Side-chain swaps in a minibinder for Proteasome assembly chaperone 4

The target is Proteasome assembly chaperone 4 from Eucarida.

Target sequence: MEGMDEIAPGLGLQEFCSQQGDSTIYYHLLNLSGSVYVWVGTEQGNLEGMVAALGSRLGPSAVTTLLGSSDAQSLQASHLAERLQRRTQRHILLSLNLPSDELIPHVEQRLLEELCVV

Starting binder: SLLTEEQQEEILQLFAELGGRMYERNGKLTVELISIDPKKPAVAFIYIEVIDGESNLVIDKVYKDENGEEQVLTLDFIINDLNQ

In silico complex, binder last:
Amino acid sequence: MEGMDEIAPGLGLQEFCSQQGDSTIYYHLLNLSGSVYVWVGTEQGNLEGMVAALGSRLGPSAVTTLLGSSDAQSLQASHLAERLQRRTQRHILLSLNLPSDELIPHVEQRLLEELCVV
Amino acid sequence: SLLTEEQQEEILQLFAELGGRMYERNGKLTVELISIDPKKPAVAFIYIEVIDGESNLVIDKVYKDENGEEQVLTLDFIINDLNQ
């Protein structure tokens, strides 16, 4: 049995991986009340940036960068976090640590499959 | 809902395993994460605090603005139902 979630008791943690071409992509999710922390990367323990996409009942979501890496990847992370926030209606805290933005569509699909299950 | 000390440490350990440094700061177990991008230096301090009777994951981003002045942005995420 491969790909089973490894969830620590009482923490709402999910860990899994996916494959796109020659890249193995690792995911860490921490489910919180009305929000989720998502770490995605191709190497464990790498943290190149962190962004937050916050929902609001009174207006559009707000996106802010908490930790920056490069300008290009920070922008892509912000866009992904916003799309995830809109699709899930949860606050999103995202750390995106991919070597190429070409992996983003695959990552987004995999995250939506996981996060949009009621 | 309130987290036990073990649950708090388990959450913070996740961030420490992602490259953060865990230590006590201002009386609270805290994970420090440092941006490695020299063009956008920032530090995040991550800890758990009870706000209005609920445990919250708190993130304090400390950075310098365009005028070189230190700024802090704080975000709070309520933690409950982690066993569901």

Every structure and change in binding described here is a computed prediction, not a measurement.

The starting binder has no reliable placement on the target, so the contacts of its loop residue Ala42 and fifth-strand Leu75 are unknown. Is predicted binding preserved on swapping Ala42 to Gly and Leu75 to Asp? No, it is reduced. The placement stays uncertain, so contacts cannot explain the loss, and neither swap can be blamed alone.

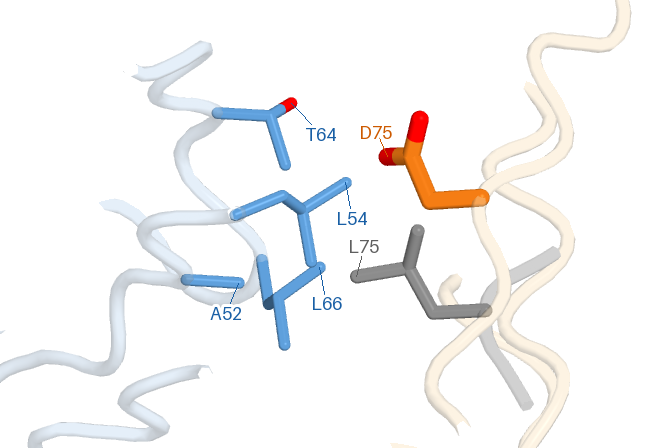
Leu75 to Asp, with the old side chain gray, the new one orange, and target Ala52, Leu54, Thr64 and Leu66 blue. The close-ups each come from a single predicted structure, whose polar contacts are dashed; only those that persist from model to model count as bonds in the text.

Lys61, in the binder's fourth strand, likewise has no assignable partners. Is Lys61 to Ile likely to strengthen binding? No, it is predicted to weaken it. This variant cannot be placed reliably either, leaving the cause open. The start remains the running best.

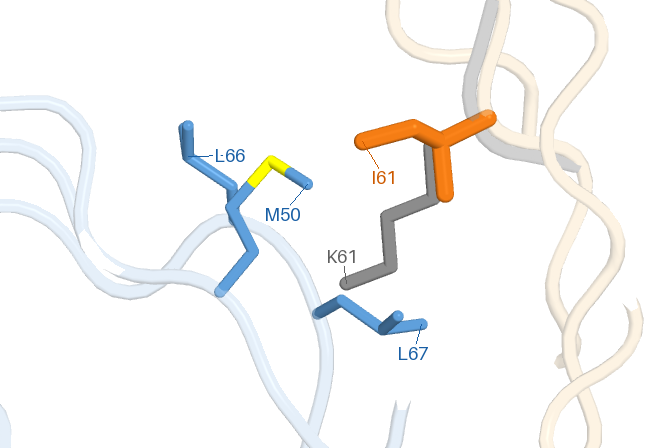
Lys61 to Ile near target Met50, Leu66 and Leu67, with the old binder laid onto the new pose.

Asn80 lies in a loop after the binder's fifth strand, its contacts also unknown. Is the Asn80 to Pro variant a poorer binder than the running best? No, it is predicted to be a far better one. The binder now takes a defined position, with Pro80 against target Leu32 and Ser33. Proline restricts the backbone and may hold this loop in a shape that fits. This variant becomes the running best.

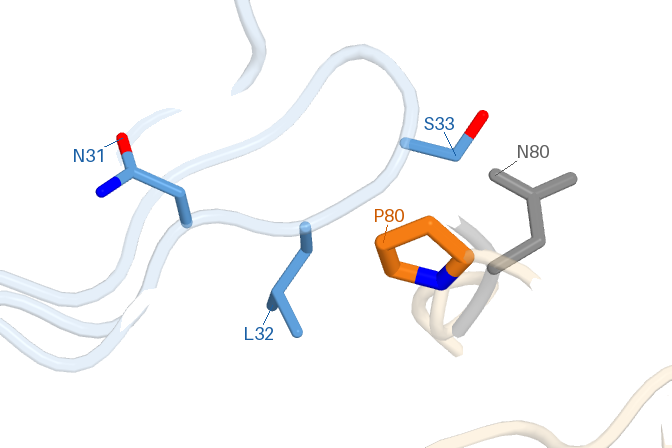
Asn80 to Pro beside target Asn31, Leu32 and Ser33.

Consider Leu73 to Thr in the fifth strand, where the leucine only grazes target Thr64 and Leu66. Does it raise, lower or preserve predicted binding? It lowers it sharply, and the binder's placement becomes uncertain again. Such light contacts hardly explain this, though leucine may support the binder's own fold.

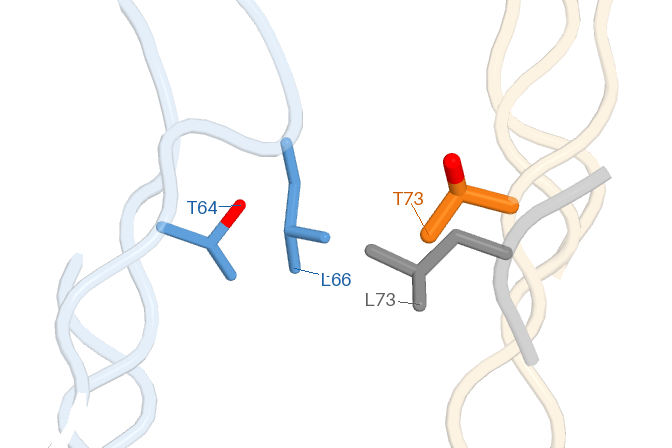
Leu73 to Thr beside target Thr64 and Leu66.

Glu17, in the binder's first helix, brushes target Gly45, while Ile34, in its second strand, brushes target Leu67. Is the joint effect of Glu17 to Asn and Ile34 to Glu on computed affinity positive, negative or null? Strongly positive. The new residues make the same faint contacts, so the gain has no evident source and cannot be credited to either alone. Both swaps join Pro80 in the running best.

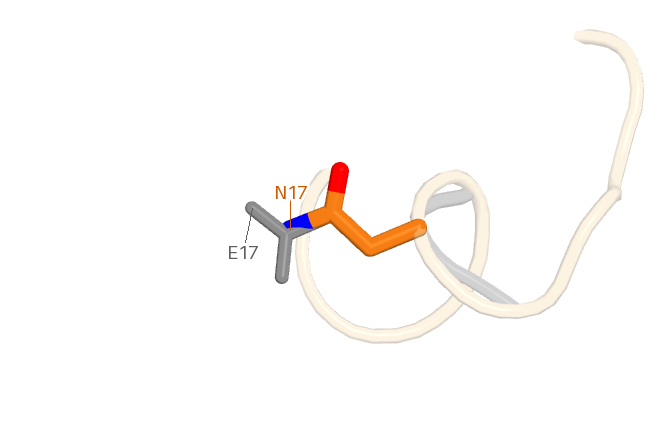
Glu17 to Asn, with no target residue close enough to be drawn.

Leu18, in the first helix, rests against target Trp39, Gly45 and Leu47. Is modelled binding preserved in the Leu18 to Phe variant? No, it is greatly reduced. The ring keeps those partners and adds target His28, but binder Leu14 trades target Leu13 for Tyr37, and binder Phe77 loses target Leu93. The extra bulk probably disturbs packing elsewhere.

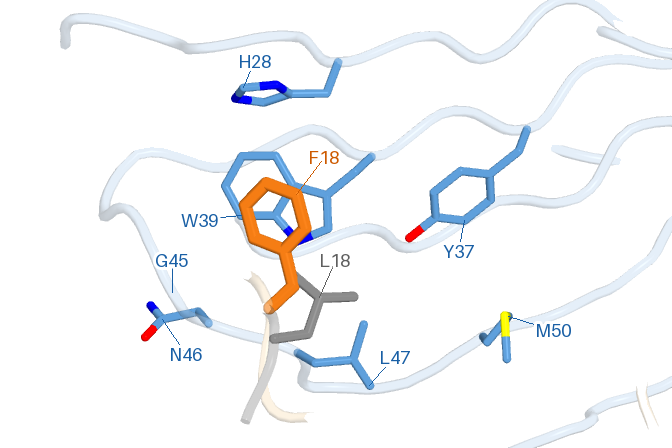
Leu18 to Phe among target His28, Trp39, Gly45 and Leu47.

On the same helix, Leu14 meets target Leu13 and Leu30, and Phe15 meets target Tyr37 and Met50. Are Leu14 to Val and Phe15 to Tyr together likely to strengthen binding? No, they are predicted to weaken it severely, and the binder has no dependable placement. Valine shortens the reach and tyrosine brings a hydroxyl to a largely nonpolar patch, so either or both could be responsible.

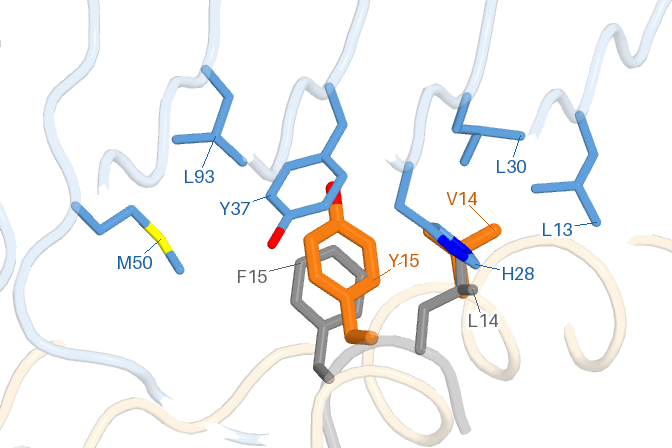
Leu14 to Val and Phe15 to Tyr near target Leu13, Leu30, Tyr37 and Met50.

Binder Leu18 sits on target Trp39, Gly45 and Leu47, and binder Leu73 skims target Thr64 and Leu66. Is a variant with Leu18 to Ala and Leu73 to Ile a poorer binder than the running best? Yes, far poorer in the prediction. Ala18 reaches only Leu47, and Ile73 makes no consistent contact. Lost packing against Trp39 is a plausible cause, but the swap at 73 may contribute.

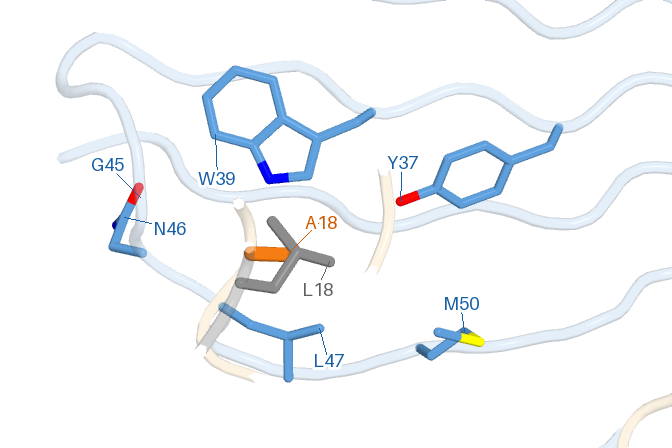
Leu18 to Ala near target Trp39, Gly45 and Leu47.

Consider Ala42 to Ile, at a loop position in faint contact with target Leu66 and Leu67. Does it raise, lower or preserve computed binding? It lowers it greatly. Ile42 leans on Leu67, but binder Ile36 loses target Glu48. The larger side chain may push the neighbouring stretch of loop out of place.

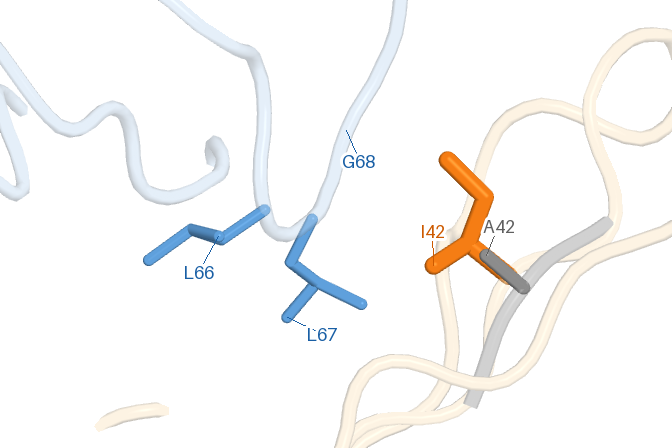
Ala42 to Ile beside target Leu66, Leu67 and Gly68.

In the running best, loop residue Ile36 lies against target Glu48. Is the effect of Ile36 to Lys on predicted affinity positive, negative or null? Positive. Lys36 hydrogen-bonds to the backbone of target Leu47, and the backbones of binder Lys36 and Asp37 both bond to that of target Gly68. Asp37 also rests on Gly68, and binder Ser35 on target Leu67. A flexible, positive side chain probably suits exposed backbone near a glutamate better than isoleucine does. Lys36 is carried forward.

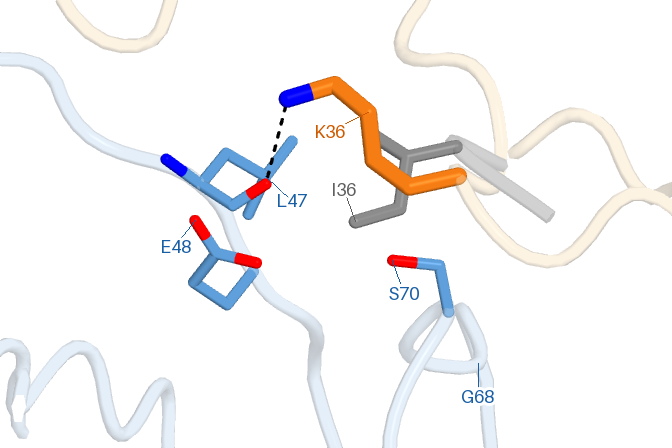
Ile36 to Lys near target Leu47, Glu48, Gly68 and Ser70.

The adjacent binder residue, Ser35, touches target Leu67 and hydrogen-bonds to the backbone of Gly68. Is predicted binding preserved in the Ser35 to Tyr variant? No, it falls steeply. The ring lies against Leu67 and Gly68, but serine's hydrogen bond disappears, as do those from binder Lys36 and Asp37. Tyrosine seems too large to let the loop approach closely.

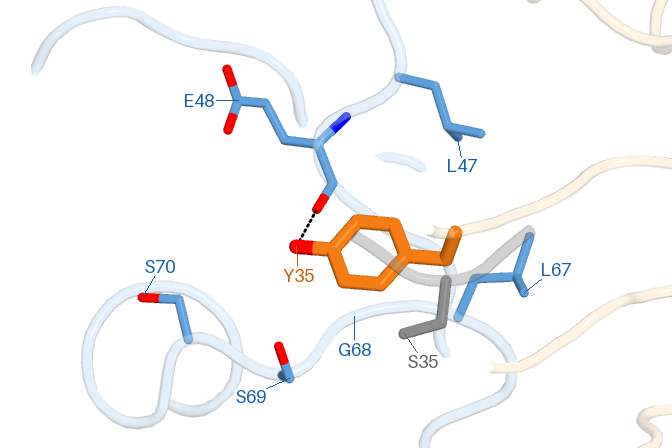
Ser35 to Tyr near target Leu47, Leu67, Gly68 and Ser69.

Asn17, in the first helix, only just reaches target Gly45. Is Asn17 to Val likely to strengthen binding? No, the prediction is roughly neutral. Valine makes the same marginal contact, and binder Leu82 loses target Gly10 at little apparent cost. Position 17 seems to tolerate either side chain, and the running best keeps Asn17.

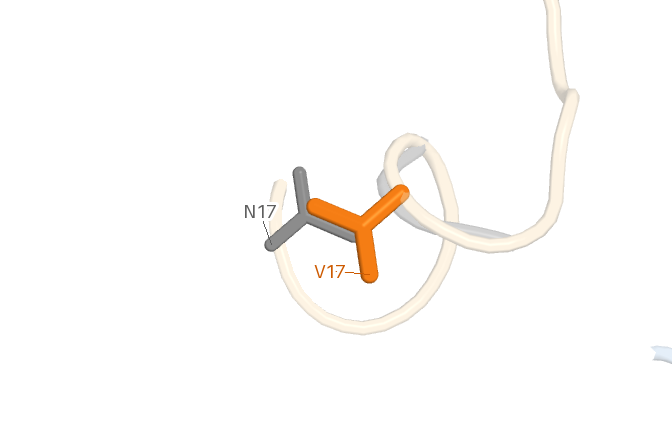
Asn17 to Val, with no target residue near enough to appear.

Binder Ala42 still lightly touches target Leu66 and Leu67. Is the Ala42 to Arg variant a poorer binder than the running best? Yes, it is predicted to be much poorer. Arg42 contacts Leu67 and bonds to the backbone of target Gly68, and binder Lys61 gains packing against target Thr65. However, binder Ser35 leaves Leu67, and Lys36 loses its bonds to target Leu47 and Gly68. As with isoleucine, bulk here appears to dislodge the nearby loop.

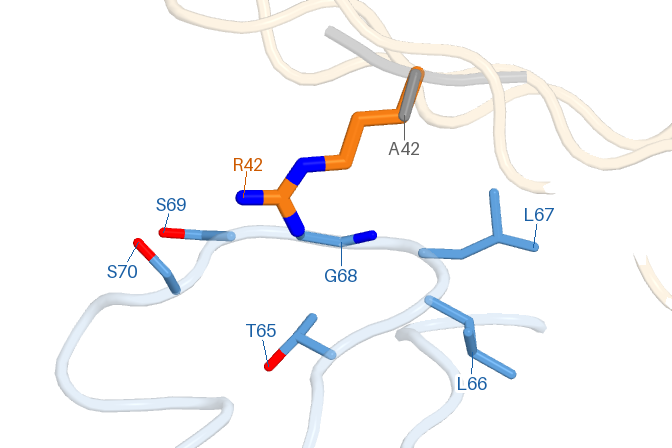
Ala42 to Arg near target Thr65, Leu66, Leu67 and Gly68.

Consider Ile78 to Phe in the fifth strand, where isoleucine lies against target Ser33 and shares a backbone hydrogen bond with it. Does the swap raise, lower or preserve modelled binding? It lowers it. Both interactions survive, so the contacts offer no explanation. Isoleucine's branching next to the backbone may better support the strand.

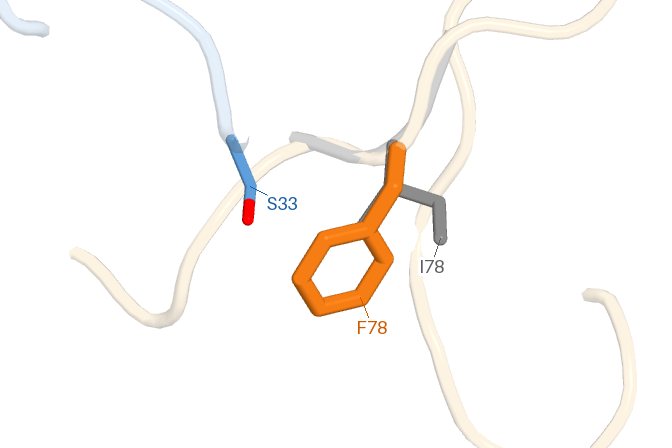
Ile78 to Phe beside target Ser33.

The running best retains Ile78, paired with target Ser33. Is the effect of Ile78 to Tyr on predicted affinity positive, negative or null? Negative. Tyr78 keeps the packing and backbone bond, and binder Ile79 gains contact with target Leu32. That both aromatic swaps do worse suggests a preference for the compact, branched isoleucine.

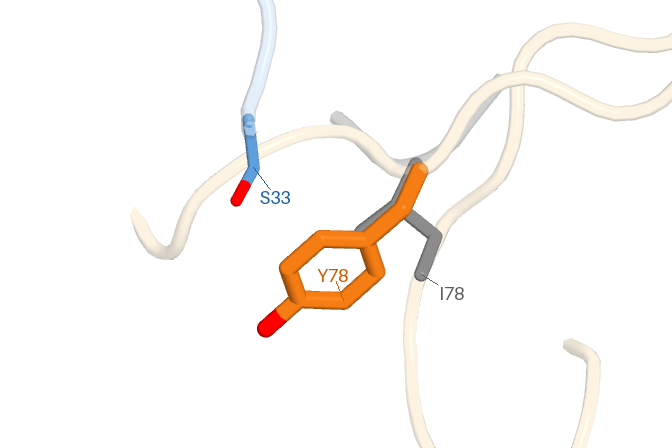
Ile78 to Tyr beside target Ser33.

Phe77, also in the fifth strand, nestles among target Leu32, Leu54 and Leu93. Is computed binding preserved in the Phe77 to His variant? No, it is greatly reduced. His77 finds no lasting partner, the binder shifts, and its Ile59 loses target Leu93. A smaller, polar ring is probably a poor match for this cluster of leucines.

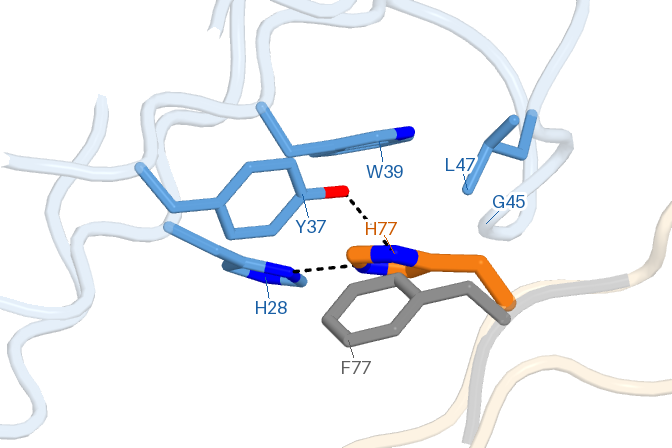
Phe77 to His, with the old binder laid onto the new pose and target His28, Tyr37, Trp39, Gly45 and Leu47 drawn.

The best design overall combines Glu17 to Asn, Ile34 to Glu, Ile36 to Lys and Asn80 to Pro. It is predicted to bind far better than the start, with a confidently modelled interface.

Final binder: SLLTEEQQEEILQLFANLGGRMYERNGKLTVELESKDPKKPAVAFIYIEVIDGESNLVIDKVYKDENGEEQVLTLDFIIPDLNQ

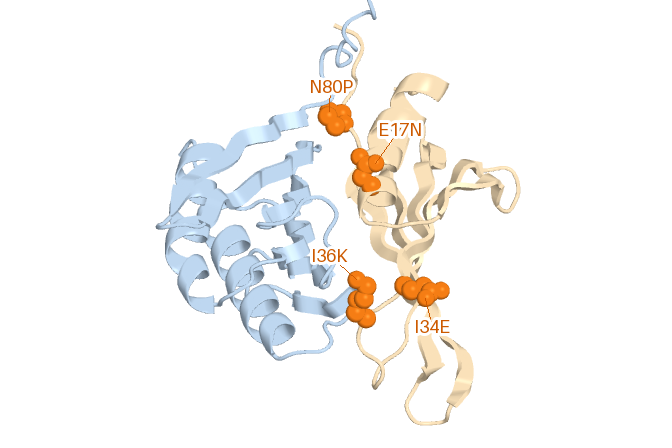
The whole final complex, with the target pale blue, the binder pale orange, and side chains that differ from the start as orange spheres.

The predictions favor a binder that covers this target's nonpolar surface with hydrophobic side chains of well-matched size. On the helix, these are Leu14 against target Leu13 and Leu30, Phe15 against target Tyr37 and Met50, and Leu18 against target Trp39 and Leu47. On the sheet, Phe77 meets target Leu32, Leu54 and Leu93, while binder Ile59, Lys61 and Leu75 cover target Leu66.

Around this core, they favor hydrogen bonds to the target's backbone. A small Ser35, with Lys36 and Asp37, holds one binder loop against target Gly68 and Leu47. Binder Lys61 bonds to target Thr65, and Ile78 pairs with target Ser33, with a rigid Pro80 alongside. Leu73 and the combination of Asn17 and Glu34 are also favored, despite their faint contacts.

The predictions argue against extra bulk at binder positions 18, 35 and 42, aromatic rings at 78, and polar replacements at 73 and 77. They favor keeping the existing packing and backbone bonds over adding a contact that displaces them.